Target, an asparagine synthase (glutamine-hydrolyzing) from Candidatus Egerieicola pullicola, possibly a single domain: MRQKRPIPAKTADKKKLGFPVPVRAWLRDEQYAGVVRKAFNTPAAEQFFRTKELNAMLDQHISGKRDNWRQIWCIFMFLVWYDEYFVKR

Starting nanobody: EVQLQASGGGLVQAGGSLRLSCAASRSISSAPLVGWYRQAPGKQRELVASISYNDDTDYPDSVKGRFAISRDNAENTVYLQMNSLKPEDTAVYYCNTLYSDARIFWGQGTQVTVSS

Predicted structure:
Amino acid sequence: MRQKRPIPAKTADKKKLGFPVPVRAWLRDEQYAGVVRKAFNTPAAEQFFRTKELNAMLDQHISGKRDNWRQIWCIFMFLVWYDEYFVKR
Amino acid sequence: EVQLQASGGGLVQAGGSLRLSCAASRSISSAPLVGWYRQAPGKQRELVASISYNDDTDYPDSVKGRFAISRDNAENTVYLQMNSLKPEDTAVYYCNTLYSDARIFWGQGTQVTVSS
């Protein structure tokens, strides 16, 4: 099988080696942004955060108005961890 | 370091089915997002299926109802069941995983060719 990689960066394979991938960038990808938005609107998110503020933070990042990637990622990872914790009860 | 090995591609007649597999060397049980992408010659890479940490799935309209993503956490493997295949599904298919440390890993692609 011949793989063709018309991707803009010739280092795409090197991302499997743990090179930093700009979370900043793929938080603007609809598929990733959609997953984060669903997580930000769960009962768990409502329990710990003001979800209106979470959604505003995400919207501002996607539009490019503000670079909120660290805050978004930190909150998202907490919500993923919280979900895992309750699954393991 | 994480390795993703995609397999299961091949040549199939229109209307047929294929099941792609993506075996990960690191646990996927709580990976925030796992996805399948495809890239046809002369086209941009596009997402065709994703599955999140809580098993929510997502598909673009072009494959919805025909493709199904699933995962087996015990085997660290993600699957893409492709049914009712069409010639326009011909592409190289790639899997990727996003892990909790904000790292994305890509597998090598597997060729899917759908003949009319």
């Amino acid at each position: 099988m011949r793989q063709k990689r018309p991707i803009p960066a010739k280092t795409a394979d090197k991302k499997k080696l743990g090179f930093p991938v700009p979370v900043r960038a793929w938080l603007r990808d609809e598929q990733y942004a959609g997953v984060v938005r669903k997580a930000f609107n769960t009962p768990a998110a409502e329990q710990f955060f003001r979800t209106k503020e979470l959604n505003a933070m995400l919207d501002q990042h996607i539009s490019g108005k503000r670079d909120n990637w660290r805050q978004i990622w930190c909150i998202f990872m907490f919500l993923v961890w919280y979900d895992e914790y309750f699954v393991k009860r | 370091e994480v390795q993703l090995q995609a397999s299961g591609g091949g040549l199939v007649q229109a209307g047929g089915s294929l099941r792609l597999s993506c075996a990960a060397s690191r646990s996927i049980s709580s990976a925030p997002l796992v996805g399948w992408y495809r890239q046809a010659p002369g086209k941009q890479r596009e997402l065709v299926a994703s599955i999140s940490y809580n098993d929510d799935t997502d598909y673009p309209d072009s494959v919805k109802g025909r493709f199904a993503i699933s995962r087996d956490n015990a085997e660290n493997t993600v699957y893409l069941q492709m049914n009712s295949l069409k010639p326009e599904d011909t592409a190289v298919y790639y899997c990727n995983t996003l892990y909790s440390d904000a790292r994305i890993f890509w597998g090598q692609g597997t060729q899917v060719t759908v003949s009319s």

The site was mostly helical and rich in aromatic and aliphatic side chains. Nanobody CDR1 lay against target Y32, V35, F76 and M77, CDR2 against V35, A39, F76, V80 and D83, and CDR3 against W26, Y32, W73 and a nearby loop. Numbering is sequential along each chain, with no antibody scheme, and all mutations were in the nanobody. Every structure and change in binding described here was computed, and none was measured. Each design was built on the baseline, the best design up to that point.

The first design combined Y53->I, Y99->H and S100->Y, and was less likely to bind, by the model. In CDR2, Y53 had packed against target A39, F76, V80 and D83, whereas the two CDR3 residues only grazed the target around W73. The mutant could not be placed reliably. Losing the broad tyrosine ring was a plausible cause, though it was not tested alone.

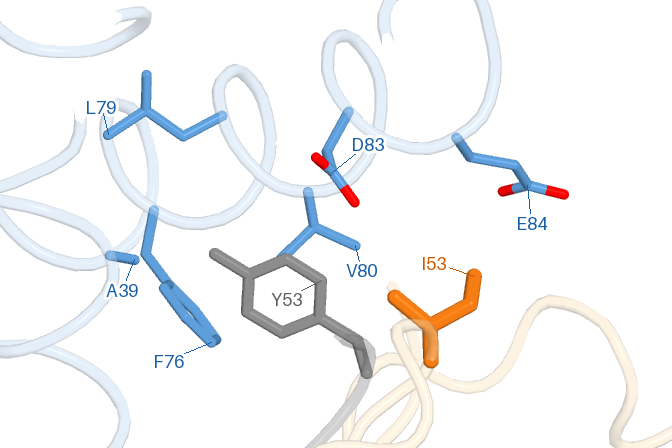
Y53->I near target F76, V80 and D83, with the old side chain gray, the new one orange and target residues blue. Each close-up shows one of several predicted models, with close polar atoms joined by dashes; the description keeps to bonds found in a majority of the models.

With Y53->L, N96->A and D101->A, predicted affinity was lower. Leucine removed the same ring, and alanine could not make the hydrogen bond from CDR3 N96 to target Y32. D101 had only brushed target W73. No dependable pose emerged to separate these effects.

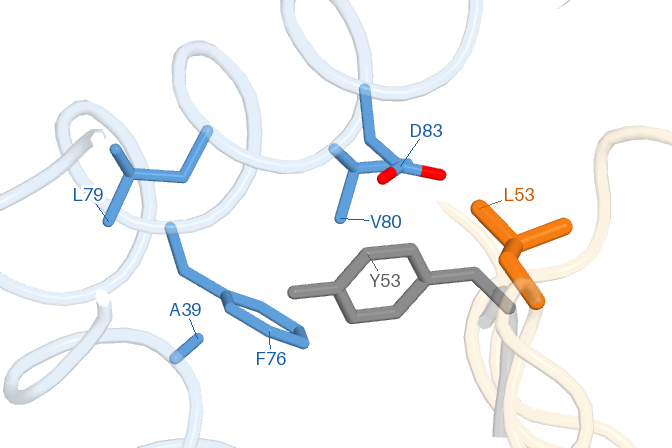
Y53->L laid onto the earlier pose, near target A39, F76 and V80.

N96->V on its own was predicted to be harmful, and left the binding mode uncertain. Valine is close to asparagine in size but has no polar group, which suggested that the hydrogen bond to target Y32 mattered.

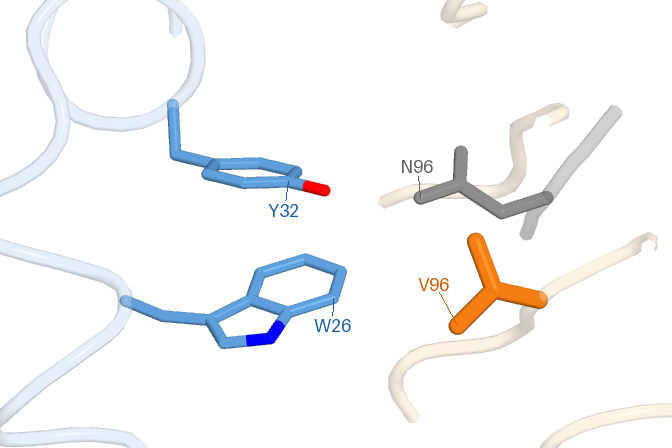
N96->V beside target W26 and Y32.

S100->N with A102->G, both in CDR3, was expected to enhance affinity. N100 touched target W73 and M77 as lightly as serine had. A102 had packed on target W73, while G102 made a backbone hydrogen bond to target W26, perhaps helped by glycine's conformational freedom. The pose shifted, bringing nanobody Y53 onto target V35 and taking nanobody F105 off target G18. The pair entered the baseline together.

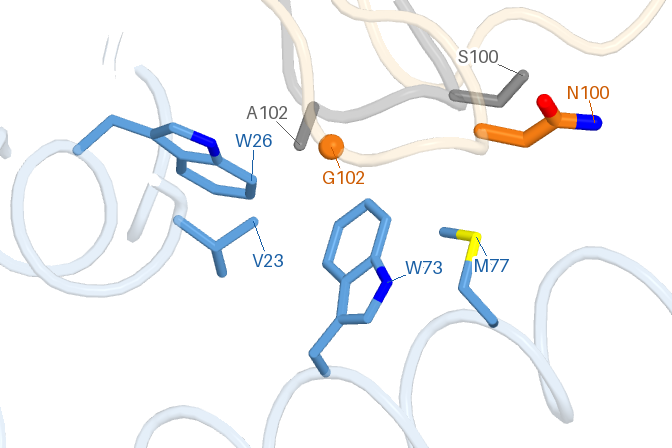
A102->G and S100->N among target V23, W26, W73 and M77.

R103->D was expected to reduce affinity. In the shifted pose this CDR3 arginine barely reached target P20, and aspartate made no lasting contact. So small a loss did not explain the result, although the charge reversal may have contributed.

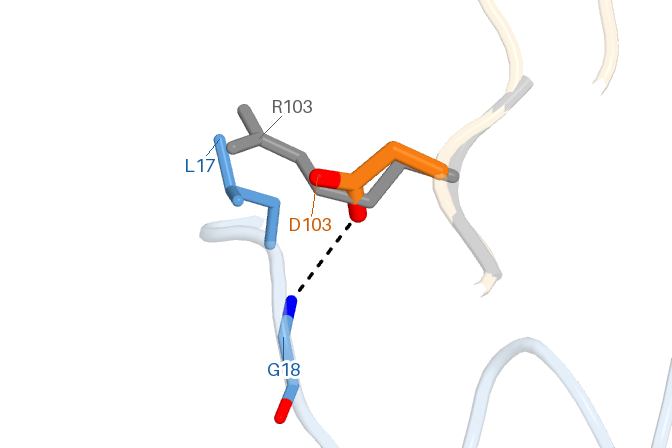
R103->D near target L17 and G18, with the old binder laid onto the new pose.

A design with S30->I, Y53->K and L98->F was much less likely to bind, by the model, and had no trustworthy pose. S30, in CDR1, had been marginal. However, lysine put a charge where Y53 covered target V35, A39, F76 and V80, and phenylalanine may have crowded the place where CDR3 L98 fitted against target W26 and Y32.

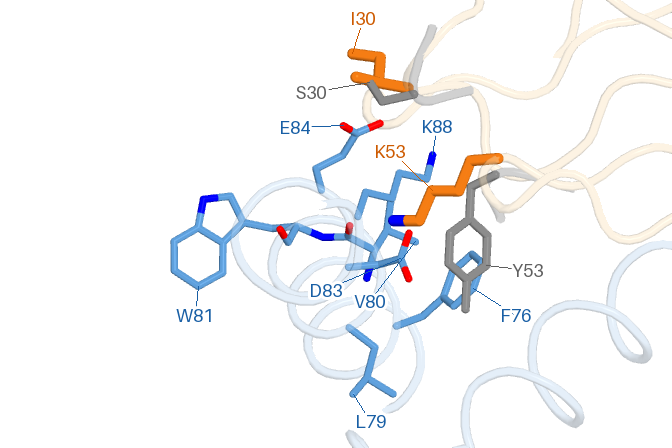
Y53->K and S30->I laid onto the earlier pose, near target F76, V80, D83 and E84.

Predicted affinity was far lower with S29->Y, Y53->P and Y99->N. S29 in CDR1 had skimmed target E84 and K88, and Y99 had skimmed target W73. Proline removed the ring at 53 and may also have distorted a backbone that hydrogen-bonded to target K88. The model could not place this mutant with confidence, so this remained an inference.

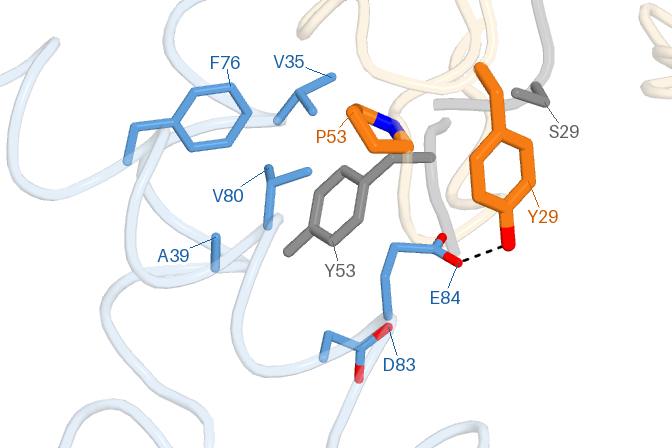
Y53->P and S29->Y near target V35, F76, V80 and E84.

S30->M was predicted to be harmless, with affinity about unchanged. Serine had scarcely touched target V80 and E84, while methionine packed against E84. A greasy side chain on a charged residue at the rim apparently added little, and the baseline kept serine.

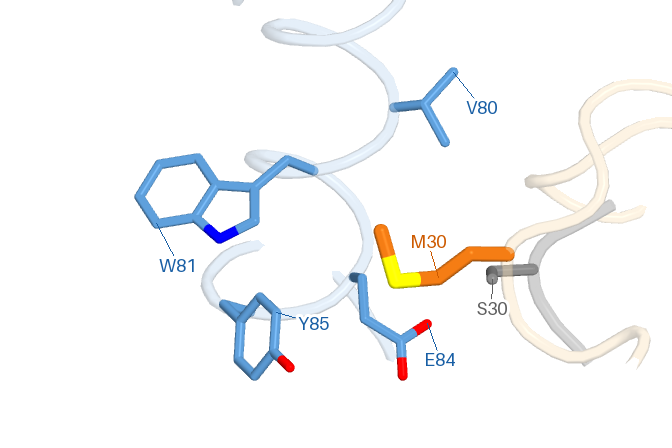
S30->M near target V80, W81 and E84.

N100->L with D101->I was predicted to be very harmful. Both original residues had only light contact with target W73, and N100 also with M77. The mutant gave no reliable pose, and those contacts did not account for the loss. Two hydrophobic side chains may have disfavored the shape of the CDR3 loop.

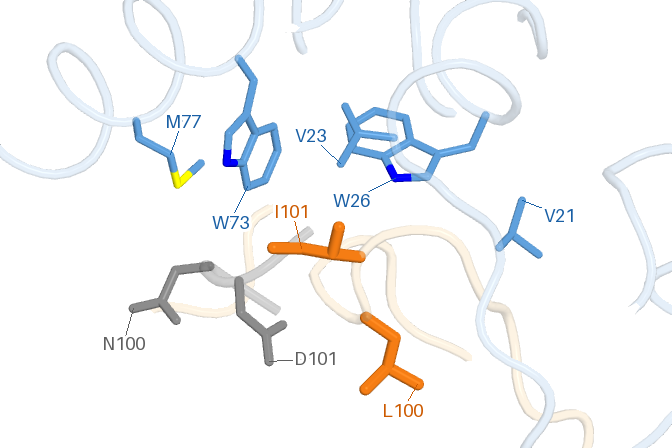
N100->L and D101->I laid onto the earlier pose, near target W26, W73 and M77.

P32->L, in CDR1, was expected to enhance affinity greatly. Proline had rested on target F76 and M77, whereas leucine packed against W73, F76 and V80. Its longer side chain probably filled this hydrophobic patch more completely. The pose shifted and nanobody Y53 lost its packing on target A39. L32 was carried forward.

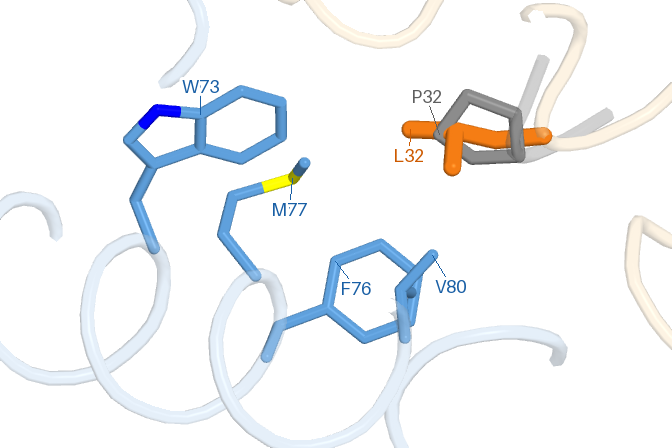
P32->L against target W73, F76, M77 and V80.

L32->I with I104->V made binding much less likely, by the model. Isoleucine kept target F76 and V80 but lost W73, and nanobody Y53 came off target V35. In CDR3, V104 still packed on target W26 and Y32 as I104 had. The contacts pointed to isoleucine's branching near the backbone as a poorer fit, but the smaller valine could have shared the blame.

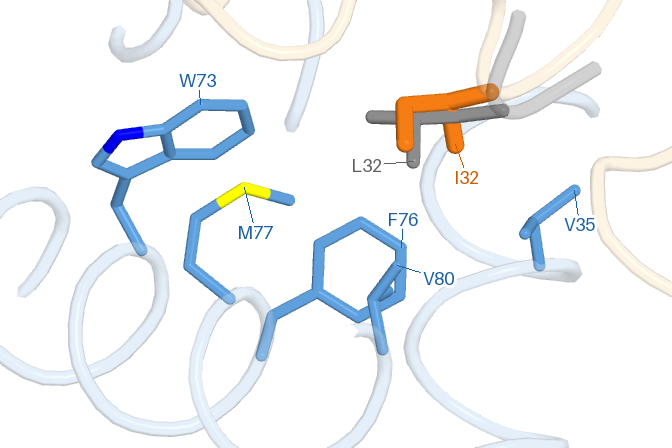
L32->I near target W73, F76 and V80.

With S30->D, L33->F and V34->S, all in CDR1, predicted affinity was higher. F33 kept leucine's packing on target Y32 and V35 and extended it to Q31, as a larger, flat ring could. Positions 30 and 34 had no stable target contact before or after. Elsewhere, nanobody L32 gained target M77, S52 gained V35 and D55 formed a salt bridge with K88, while nanobody L98 left target Y32. F33 offered the most direct explanation but was not isolated, and all three joined the baseline.

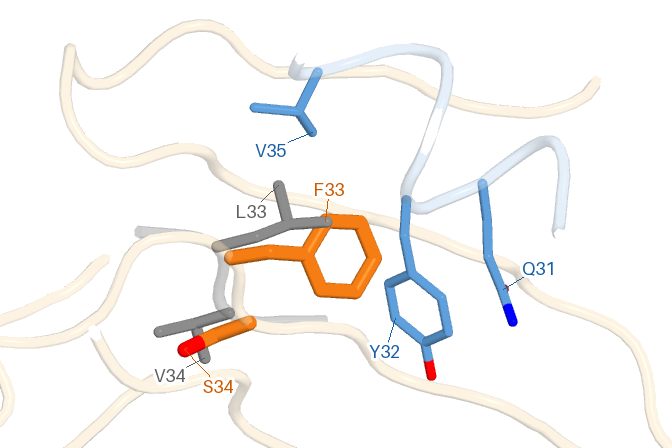
L33->F and V34->S near target Q31, Y32 and V35.

D56->N with Y99->P was expected to reduce affinity sharply. In CDR2, neutral asparagine lost the salt bridge that D56 had made with target K38. Proline gave up a faint touch on target W73 and may have strained CDR3. The nanobody also lost its D55 salt bridge to target K88 and its F33 packing on target Q31, though a like-charge approach of framework R71 to target K88 disappeared too.

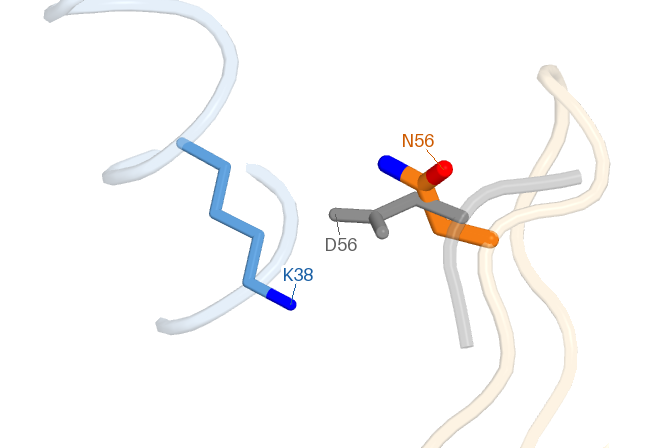
D56->N beside target K38.

Predicted affinity was much lower for G102->R. Arginine replaced the backbone hydrogen bond to target W26 with one to V21, and packed on V23 and W73. The pose shifted, giving nanobody L47, L98 and I104 new contacts, but nanobody F33 and framework Y37 both let go of target Q31. The bulky side chain seemed to force an arrangement whose gains did not repay its losses.

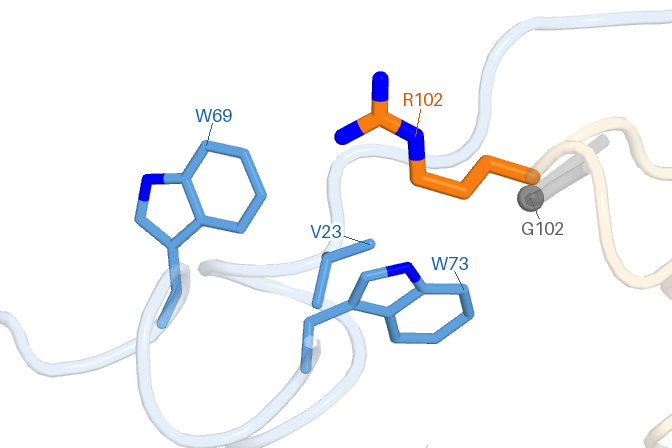
G102->R near target V23, W69 and W73, with the old binder laid onto the new pose.

N100->R was predicted to be harmful. Arginine formed a salt bridge with target E84 in place of asparagine's light contact with W73 and M77. The contacts did not explain the decline, though an exposed salt bridge often returns little for the cost of ordering and desolvating a long side chain.

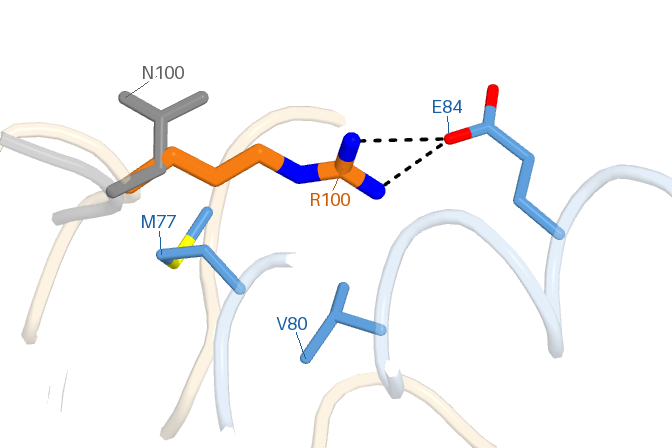
N100->R near target M77, V80 and E84.

N54->R, Y99->K and R103->T together left predicted affinity about the same. In CDR2, N54 had hardly touched target D83 and K88, and arginine made a salt bridge with D83. K99 and T103 lost their predecessors' contacts with target W73 and P20, respectively. As the pose shifted, nanobody L32 left target M77 and the D55 bridge to target K88 broke. Gains and losses may have cancelled, and the baseline stayed as it was.

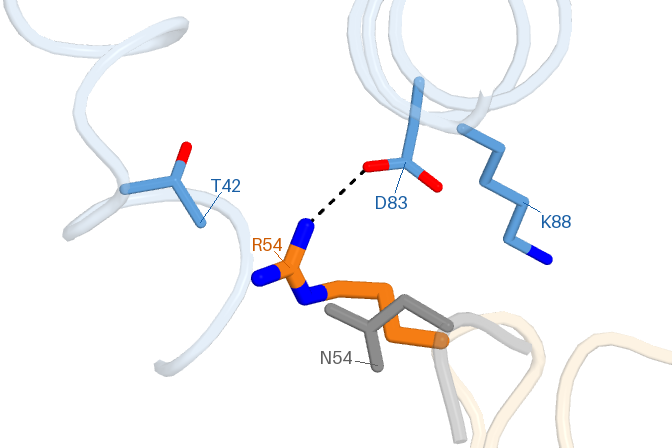
N54->R near target T42, D83 and K88.

Y53->R with F105->V was expected to reduce affinity severely, and the complex could not be modelled with confidence. F105 in CDR3 no longer had a regular target contact, so suspicion fell on the arginine, which put a charge where tyrosine had covered target V35, F76 and V80. An effect of V105 on the loop could not be excluded.

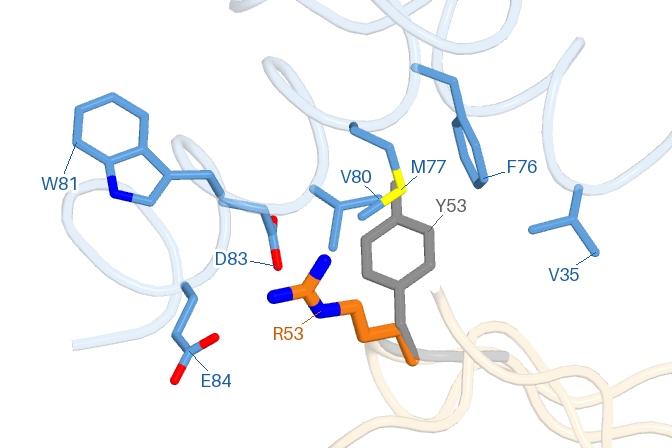
Y53->R laid onto the earlier pose, near target V35, F76, V80 and D83.

The best design carried S30->D, P32->L, L33->F, V34->S, S100->N and A102->G. It was far more likely to bind than the starting nanobody, by the model, and its interface was predicted with confidence.

Final nanobody: EVQLQASGGGLVQAGGSLRLSCAASRSISDALFSGWYRQAPGKQRELVASISYNDDTDYPDSVKGRFAISRDNAENTVYLQMNSLKPEDTAVYYCNTLYNDGRIFWGQGTQVTVSS

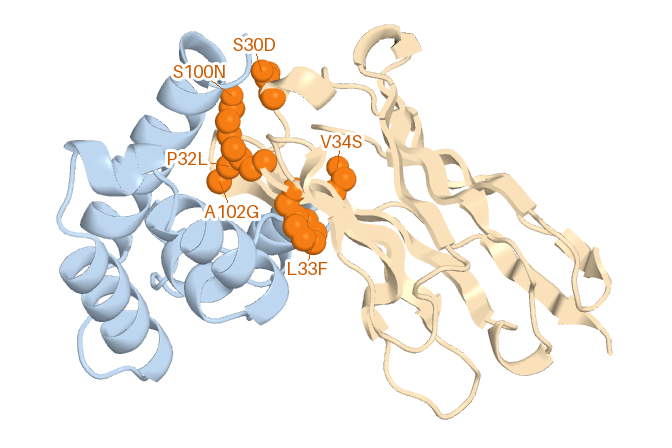
The whole final complex, with the target pale blue, the nanobody pale orange and side chains that differ from the start as orange spheres.

For this target, the predictions favored well-fitted hydrophobic side chains at the center of the interface. Nanobody L32, the clearest single gain, covered target W73, F76, M77 and V80. F33 lay on target Q31, Y32 and V35, and L98 and I104 on target W26. Y53 spanned target V35, F76, V80 and D83, and every design that replaced it fared worse, though always with other mutations present.

Around that core, the favored polar contacts were nanobody N96 to target Y32, Y37 to target Q31 and the G102 backbone to target W26, with acidic D55 and D56 facing target K88 and K38. The predictions argued against valine at nanobody position 96, arginine at 100 or 102 and aspartate at 103, and, less directly, against isoleucine at 32 or a neutral residue at 56. New contacts with target D83 or E84 brought no net predicted gain, so the model favored filling the hydrophobic patch over reaching for the acidic rim.